User: The target is a NUDIX domain-containing protein from Fructilactobacillus.

Target sequence: MERYRTKSAVFALLLRHNQEEVLLQQRFQTGIGDGHYDLAAGGHVEAQESMKQALVRELHEELDLTVKPANLEFATLIHANYGDDTVYYCGYFVVKDYQGTPLIAEPDQASQLDWYSVHDLPHNLLWDRRRALENYQRGIPYDEVGWHN

Starting minibinder: MKELLKEVEEFAEKHPEFKEYFQGLFETPASDENKLLDFYQYAYFQNLDDPEVKALMEKYKKLKKELERR

Predicted complex (target, then binder):
């Protein structure tokens, strides 16, 4: 008998100016959530990777940044049920330091990359990314969304 | 899928929070299925006690089940 398995994903909180701004990208031709703003880097945890290793890889692939795992600070974990048989553990990490200048390294999947005030985020930022930033600001390390009773 | 997406778009135009959240979505080259999934997941998260929203979500679930049987 196979045990139940849940997908895992990781996302970067890139903050600057005393955590007053966050780096966001606009999704383009990804297949889902296109046109929405998203956190600047993230993706699935693959076989043989820890969450931090996955996020280091994604930061390099998507933003051309070099980040040491020690410079990833845990922010929040969201156990998300999206209501279509899709369930994730989503890990969010603050990037404390990095080498390079963020750029769109995958221009066929993102159309814009820029810094936004955490006090005036785009209205079409993906709802779960907005929730994760709020959790970090409030010091909430664990959350469950979409588990309706 | 096209008929349901039209209903969703009309709903979003009448409801400011949905209109702003889905700003530009309906003009993207994304497939009708992926646009509907975007709406469904957001509506599911919102968990609103709105009969119109619930009706749209149920239509999506029925349509998805019919397509999976084919």
């Amino acid at each position: 008998m196979e045990r139940y398995r849940t997908k895992s994903a990781v996302f970067a909180l890139l903050l600057r100016h005393n955590q007053e701004e966050v780096l966001l990208q606009q999704r383009f031709q990804t297949g889902i959530g296109d046109g929405h703003y998203d956190l600047a880097a993230g993706g699935h945890v693959e076989a043989q990777e820890s969450m931090k290793q996955a996020l280091v890889r994604e930061l390099h692939e998507e933003l051309d940044l070099t980040v040491k795992p020690a410079n990833l600070e845990f922010a929040t974990l969201i156990h998300a049920n999206y209501g279509d048989d899709t369930v994730y553990y989503c890990g969010y990490f603050v990037v404390k330091d990095y080498q390079g200048t963020p750029l769109i390294a995958e221009p066929d999947q993102a159309s814009q990359l820029d810094w936004y005030s955490v006090h005036d985020l785009p209205h079409n930022l993906l709802w779960d990314r907005r929730r994760a930033l709020e959790n970090y600001q409030r010091g909430i390390p664990y959350d469950e969304v979409g588990w309706h009773n | 899928m096209k008929e349901l997406l039209k209903e969703v778009e009309e709903f979003a135009e009448k409801h400011p929070e949905f209109k702003e959240y889905f700003q530009g979505l309906f003009e993207t080259p994304a497939s009708d299925e992926n646009k509907l999934l975007d709406f469904y997941q957001y509506a599911y998260f919102q968990n609103l006690d709105d009969p119109e929203v619930k009706a749209l979500m149920e239509k999506y679930k029925k349509l998805k089940k019919e397509l999976e049987r084919r």

The structures and binding effects discussed here are plausible, but all are computed, not measured.

The first step is N34Q+Y44N. Binder Asn34 hydrogen-bonds to the backbone of target Gly31. Binder Tyr44 lies against the target's Asn81, Tyr82, Gly83, Gly146 and His148, with hydrogen bonds to Gly146 and His148. What happens?

Model: Predicted affinity falls sharply, and the binder cannot be placed reliably. Asparagine probably cannot cover the surface that the ring does, though the longer side chain at 34 may contribute. The starting design remains the current lead.

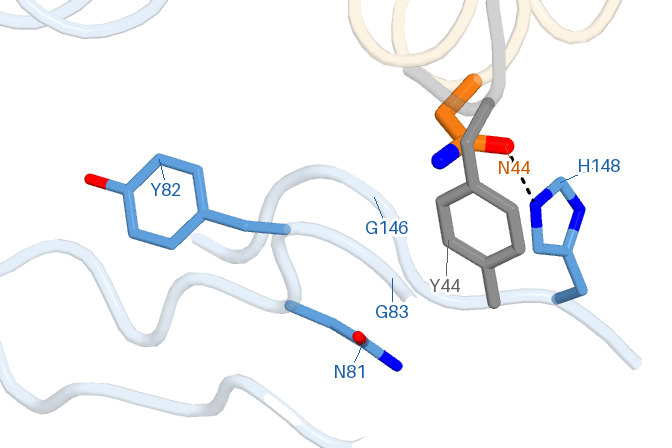
Y44N by target Asn81, Tyr82, Gly83, Gly146 and His148, with the old side chain gray, the new one orange and target residues blue. Here and below, any dashes link polar atoms that lie close in one sampled model; the description keeps to bonds found in a majority of the models.

User: What about Q41Y? Gln41, in the binder's third helix, rests on target Tyr82.

Model: Predicted binding is much weaker, with no trustworthy model of the complex. A rigid ring may not fit where the slimmer glutamine does.

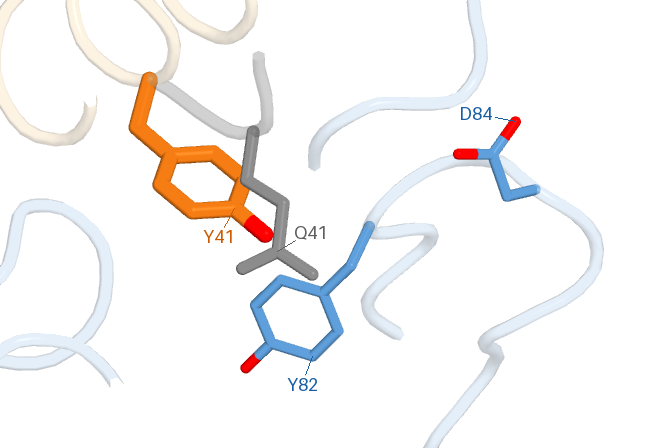
Q41Y beside target Tyr82 and Asp84.

User: Next is Y21K. Tyr21, in the binder's second helix, touches target His36, Leu126 and Trp127. Its backbone hydrogen-bonds to His36, and its hydroxyl to the Trp127 backbone.

Model: The fall in predicted affinity is large, and no clear binding mode emerges. Lysine likely replaces neither the flat ring nor the hydroxyl's bond.

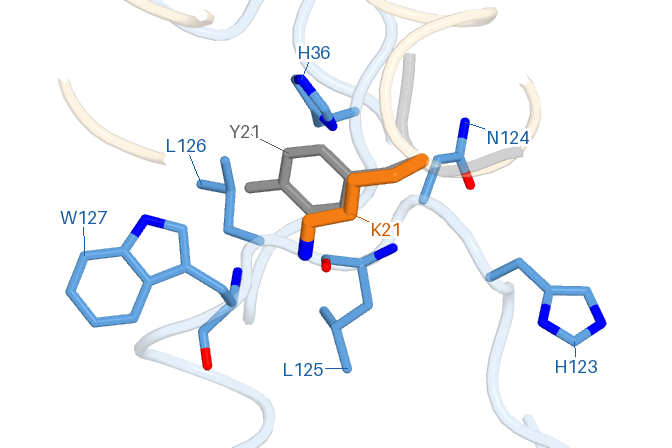
Y21K laid onto the earlier pose, near target His36, Leu126 and Trp127.

User: And F45Y+N47Y? Binder Phe45 sits against target Trp127 and Val145, while Asn47, in the following loop, touches target His148.

Model: Predicted binding is far weaker, and the binder's position becomes uncertain. A hydroxyl may suit the greasy patch at 45 poorly, or a ring may crowd the loop; the pair doesn't tell us which.

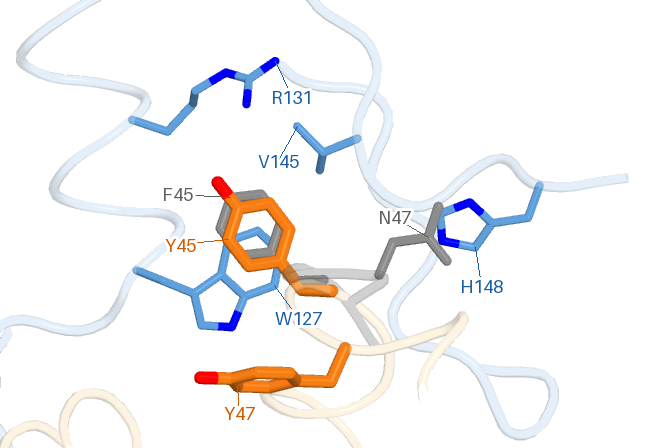
F45Y+N47Y with target Trp127, Val145 and His148.

User: How does Y40H fare? Binder Tyr40 covers target Gly83 and Asp84 and hydrogen-bonds to the Gly83 backbone.

Model: Predicted affinity falls steeply, leaving no dependable arrangement to inspect. Histidine's smaller, more polar ring may cover this part of the target less well.

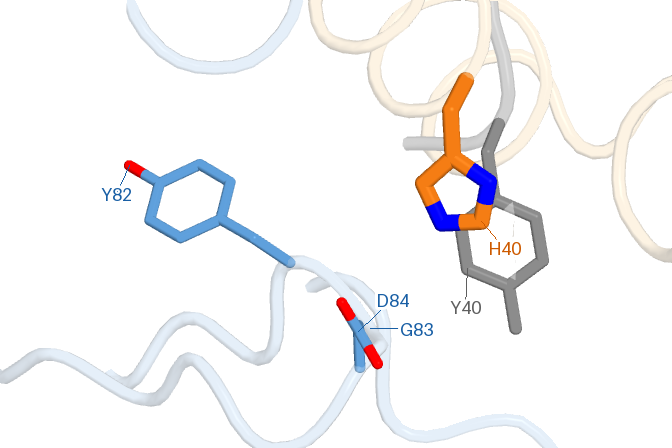
Y40H near target Tyr82, Gly83 and Asp84.

User: Then Y21D, at the binder tyrosine that meets target His36, Leu126 and Trp127?

Model: Here predicted binding is much weaker, without a credible complex. Aspartate is short and would probably put a charge beside nonpolar groups.

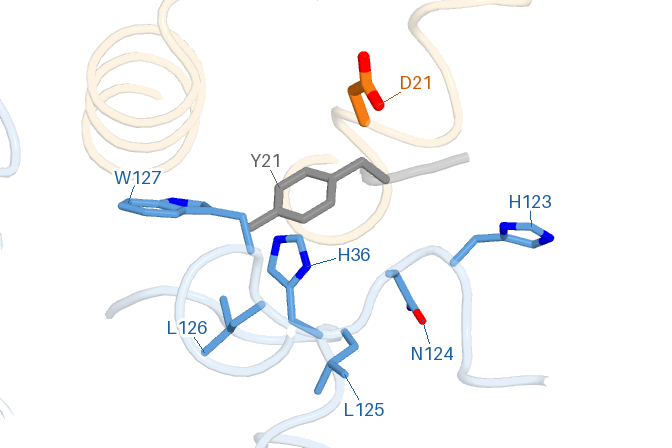
Y21D laid onto the earlier pose, near target His36, Leu126 and Trp127.

User: And Y21F, which keeps that ring but removes the hydroxyl bonded to the target's Trp127 backbone?

Model: Predicted affinity falls a long way, and the placement is unreliable. Since only the hydroxyl differs, its hydrogen bond appears important, which would also fit the lysine and aspartate results.

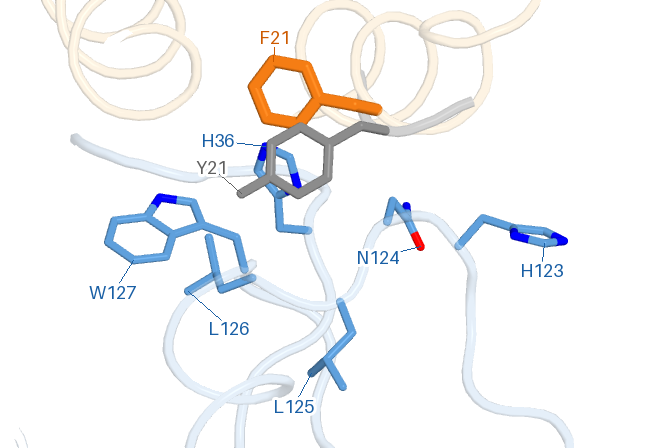
Y21F laid onto the earlier pose, near target His36, Leu126 and Trp127.

User: What does Q23T+Y44M do? Binder Gln23 only grazes target Asn124, and Tyr44 spans the target's Asn81 to Gly83, Gly146 and His148.

Model: It makes predicted binding far weaker, with no settled orientation. Losing the broad ring at 44 is the likelier cause, although threonine could also unsettle the second helix.

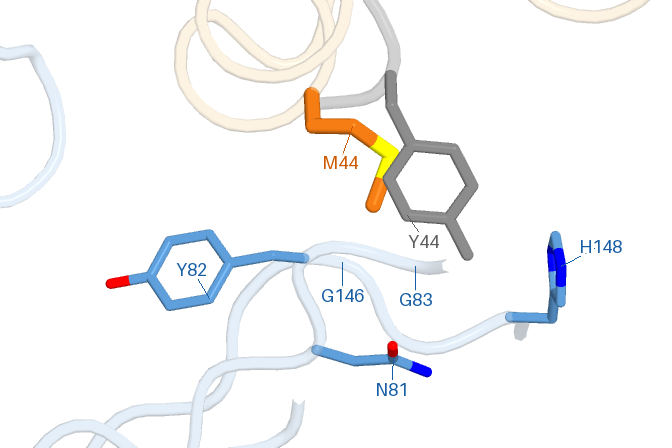
Y44M among target Asn81, Tyr82, Gly83, Gly146 and His148.

User: Now N34Y+F45V. Binder Asn34 bonds to the target's Gly31 backbone, and Phe45 leans on target Trp127 and Val145.

Model: Predicted affinity falls, though less drastically. Tyr34 touches Gly31 without the hydrogen bond, while Val45 keeps both neighbours and adds target Tyr82. Binder Tyr44 loses target Gly146, and Tyr40 loses target Asp84. The missing bond or the smaller side chain at 45 could be loosening the third helix.

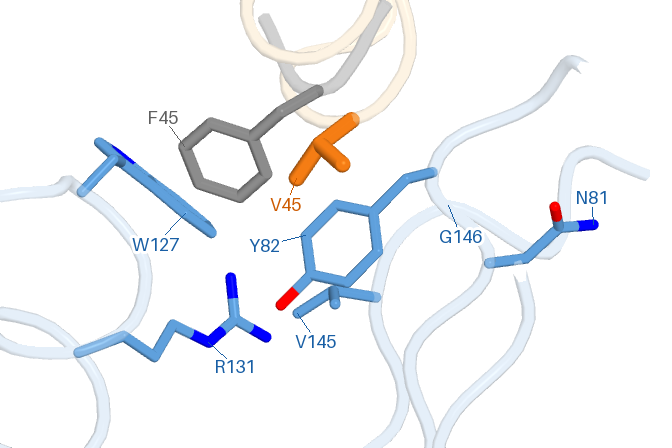
F45V near target Tyr82, Trp127, Val145 and Gly146.

User: What of Y42K+F45D? Both binder rings contact target Trp127, and Phe45 also meets Val145.

Model: Predicted binding is much weaker, and no convincing complex forms in the model. Charged side chains are probably poor partners for this nonpolar surface, though their effects cannot be separated.

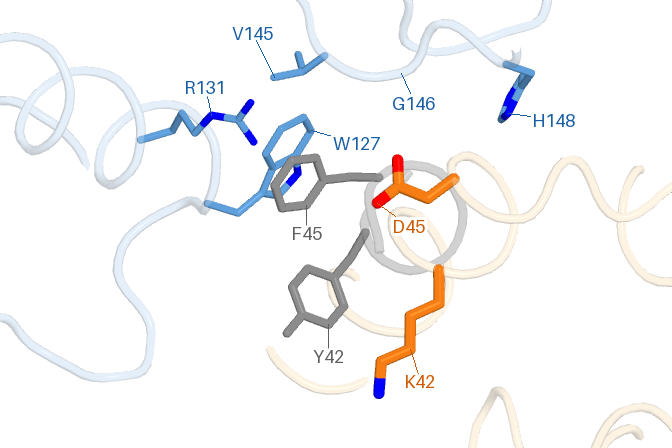
Y42K+F45D around target Trp127, Arg131 and Val145.

User: The next step is E20A+F22L, in the binder's second helix. Glu20 touches target His123, and Phe22 touches target His36.

Model: There is a large fall in predicted affinity, with the binder's placement left in doubt. Both side chains shrink, and either might have helped seat this helix.

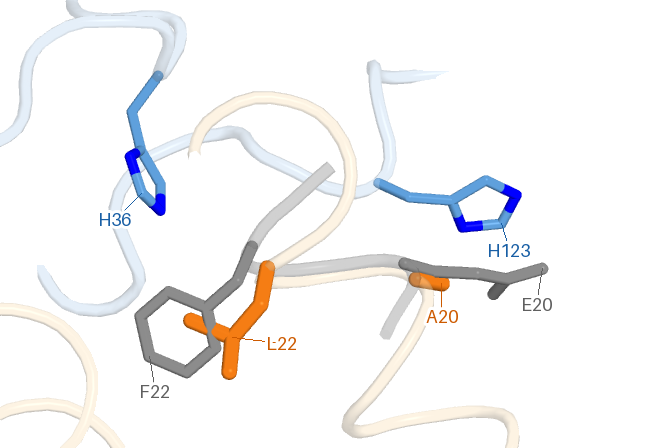
E20A+F22L with target His36 and His123.

User: How about Y44W? Binder Tyr44 contacts target Asn81 to Gly83 and hydrogen-bonds to Gly146 and, through its own backbone, His148.

Model: Predicted affinity rises, and this becomes the current lead. Trp44 keeps hydrogen bonds to Gly146 and His148 and adds one to the Asn81 backbone. Binder Phe45 now also reaches target Tyr82 and Gly146. The broad indole, with its hydrogen-bond donor, seems to suit this glycine-lined surface, consistent with the losses in the pairs containing asparagine or methionine here.

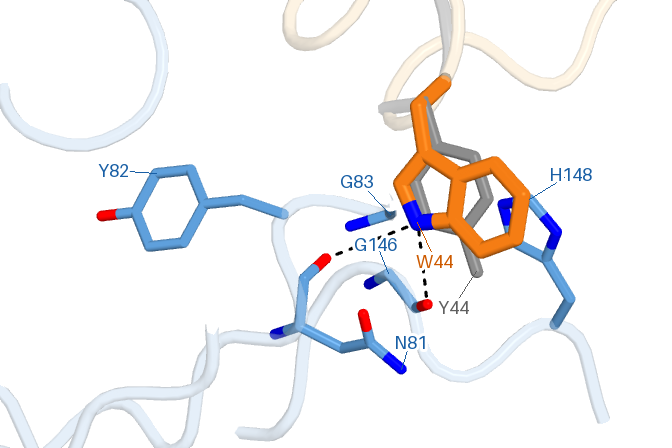
Y44W against target Asn81, Tyr82, Gly83, Gly146 and His148.

User: With Trp44 carried forward, what does E20K do? Binder Glu20 rests against target His123.

Model: Predicted binding is far weaker than for the current lead. Lys20 finds no lasting partner. Trp44 gains contact with target Gly146, but binder Tyr21 loses its packing against target His36 and Leu126 and its bond to the Trp127 backbone. Glutamate may therefore help hold its neighbour in place.

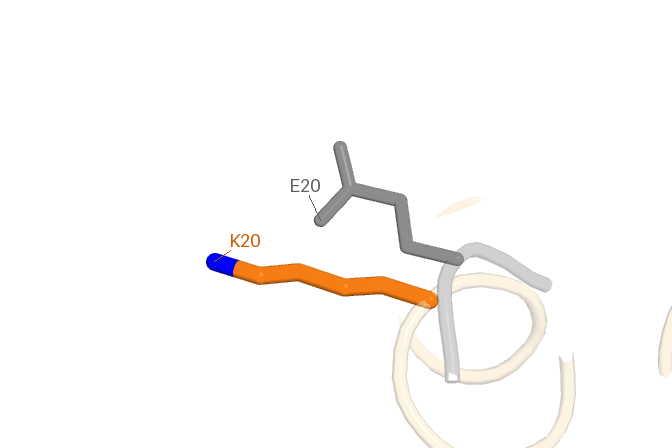
E20K with the old binder laid onto the new pose, and no target residue close enough to draw.

User: And E20F, replacing the same glutamate beside target His123?

Model: Predicted affinity falls heavily, and the complex cannot be modelled with confidence. An acidic side chain seems preferred, though one contact with histidine hardly explains such a large effect.

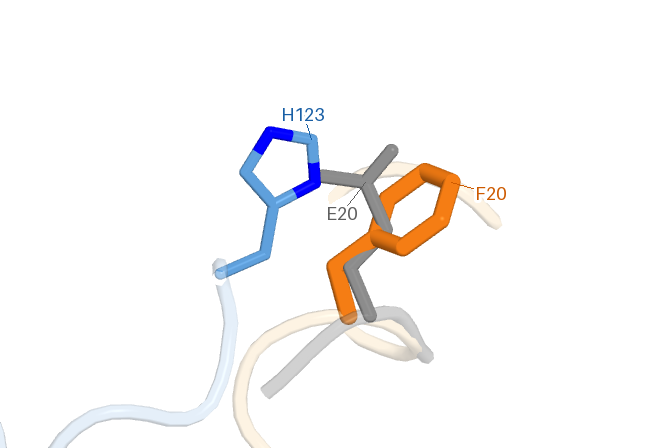
E20F laid onto the earlier pose, beside target His123.

User: Next comes D38T+F45M. Binder Asp38 hydrogen-bonds to target His36, and Phe45 touches target Tyr82, Trp127, Val145 and Gly146.

Model: Predicted binding is stronger, so both edits join Trp44 in the current lead. Thr38 bonds to the target's Gly33 backbone instead. Met45 keeps Tyr82, Trp127 and Val145, adds target Asp128, and forms a backbone-to-backbone hydrogen bond with Gly146.

Binder Leu25 now meets target Asp34, and Trp44 gains a bond to the Asn81 side chain, while Tyr40 gives up its bond to Gly83. Flexible methionine may let the helix settle closer, or threonine may suit the target's loop better; neither can be credited alone.

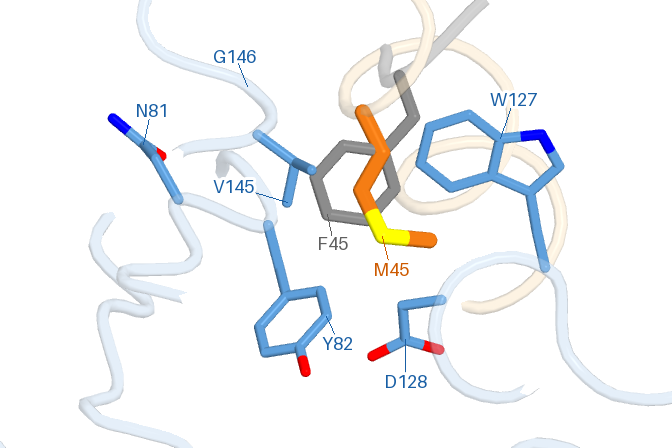
F45M among target Tyr82, Trp127, Asp128, Val145 and Gly146.

User: What follows from M45A? Binder Met45 lies among target Tyr82, Trp127, Asp128 and Val145, with that backbone bond to Gly146.

Model: Predicted affinity falls. Ala45 retains only Trp127, and the backbone bond disappears. Binder Trp44 also loses its packing against Gly146, and binder Gln46 its hydrogen bond to Trp127. A methyl group probably fills too little space to steady its neighbours.

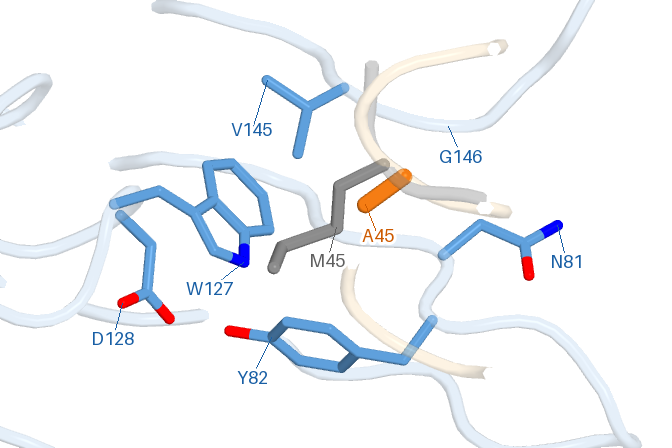
M45A near target Tyr82, Trp127, Asp128, Val145 and Gly146.

User: And Y40S+M45F? Binder Tyr40 rests on target Gly83 and Asp84, and Met45 occupies the site by target Tyr82, Trp127 and Val145.

Model: Predicted binding is much weaker. Ser40 has no persistent target contact, whereas Phe45 keeps methionine's neighbours without the backbone bond. Trp44 loses its bond to the Asn81 side chain, and contacts shift along the target's Gly31 to His36. Since earlier leads accommodate Phe45, the missing ring at 40 is the likelier cause, though it isn't isolated.

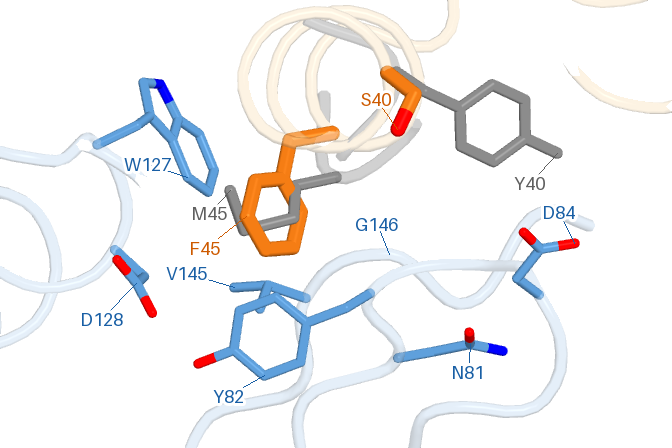
Y40S+M45F with target Tyr82, Asp84, Trp127 and Val145.

User: What about L25Y? Leu25, in the binder's second helix, touches target Asp34.

Model: Predicted affinity falls. Tyr25 reaches target Gly33 and His36 as well as Asp34, and binder Asn47 gains a hydrogen bond to target His148, but Met45 loses its backbone bond to Gly146. The bulkier ring may nudge the binder out of position, so broader contact need not help.

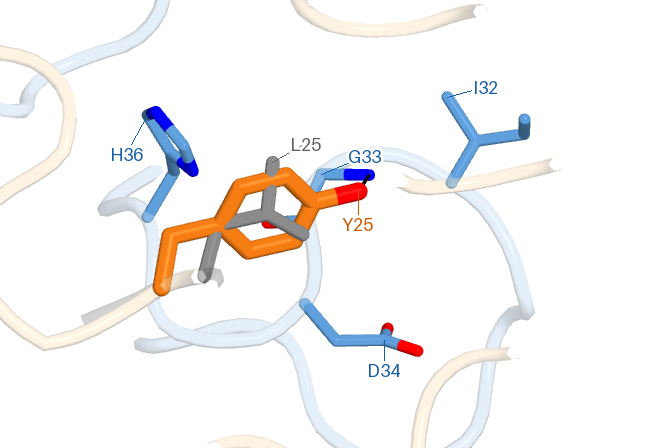
L25Y beside target Ile32, Gly33, Asp34 and His36.

User: Which design comes out best overall?

Model: The one carrying D38T+Y44W+F45M. Its predicted binding is far stronger than the starting design's, and its interface is modelled with confidence.

Final sequence: MKELLKEVEEFAEKHPEFKEYFQGLFETPASDENKLLTFYQYAWMQNLDDPEVKALMEKYKKLKKELERR

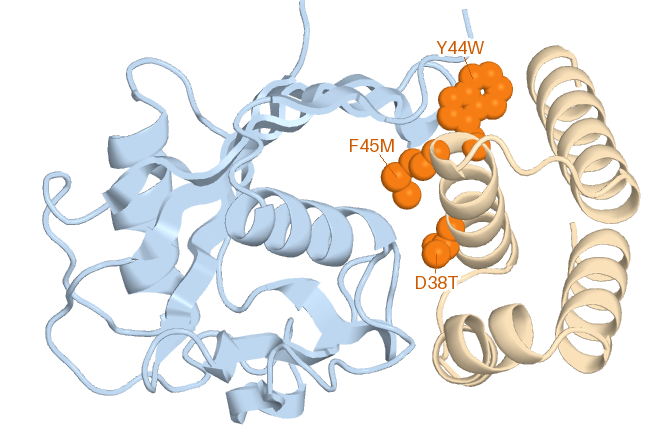
The whole final complex, with the target pale blue, the binder pale orange and side chains that differ from the start as orange spheres.

User: What does this target want from a binder?

Model: The predictions favor an interface carried mainly by the binder's third helix. Position 44 does best with tryptophan, spread over target Asn81 to Gly83, Gly146 and His148. Position 45 suits a sizeable nonpolar side chain against target Trp127 and Val145, with methionine favored in combination with Thr38, which bonds to target Gly33. Binder Tyr40 covers target Gly83 and Asp84, and Gln41 fits beside target Tyr82.

In the second helix, the predictions favor Tyr21, whose hydroxyl reaches the target's Trp127 backbone, along with Glu20 by target His123 and Leu25 by target Asp34.

They disfavor removing that hydroxyl, replacing Glu20, shrinking 40 or 45, and putting tyrosine at 25 or 41. On the evidence of paired edits only, it also seems best to avoid non-aromatic residues at 44 and charges facing target Trp127.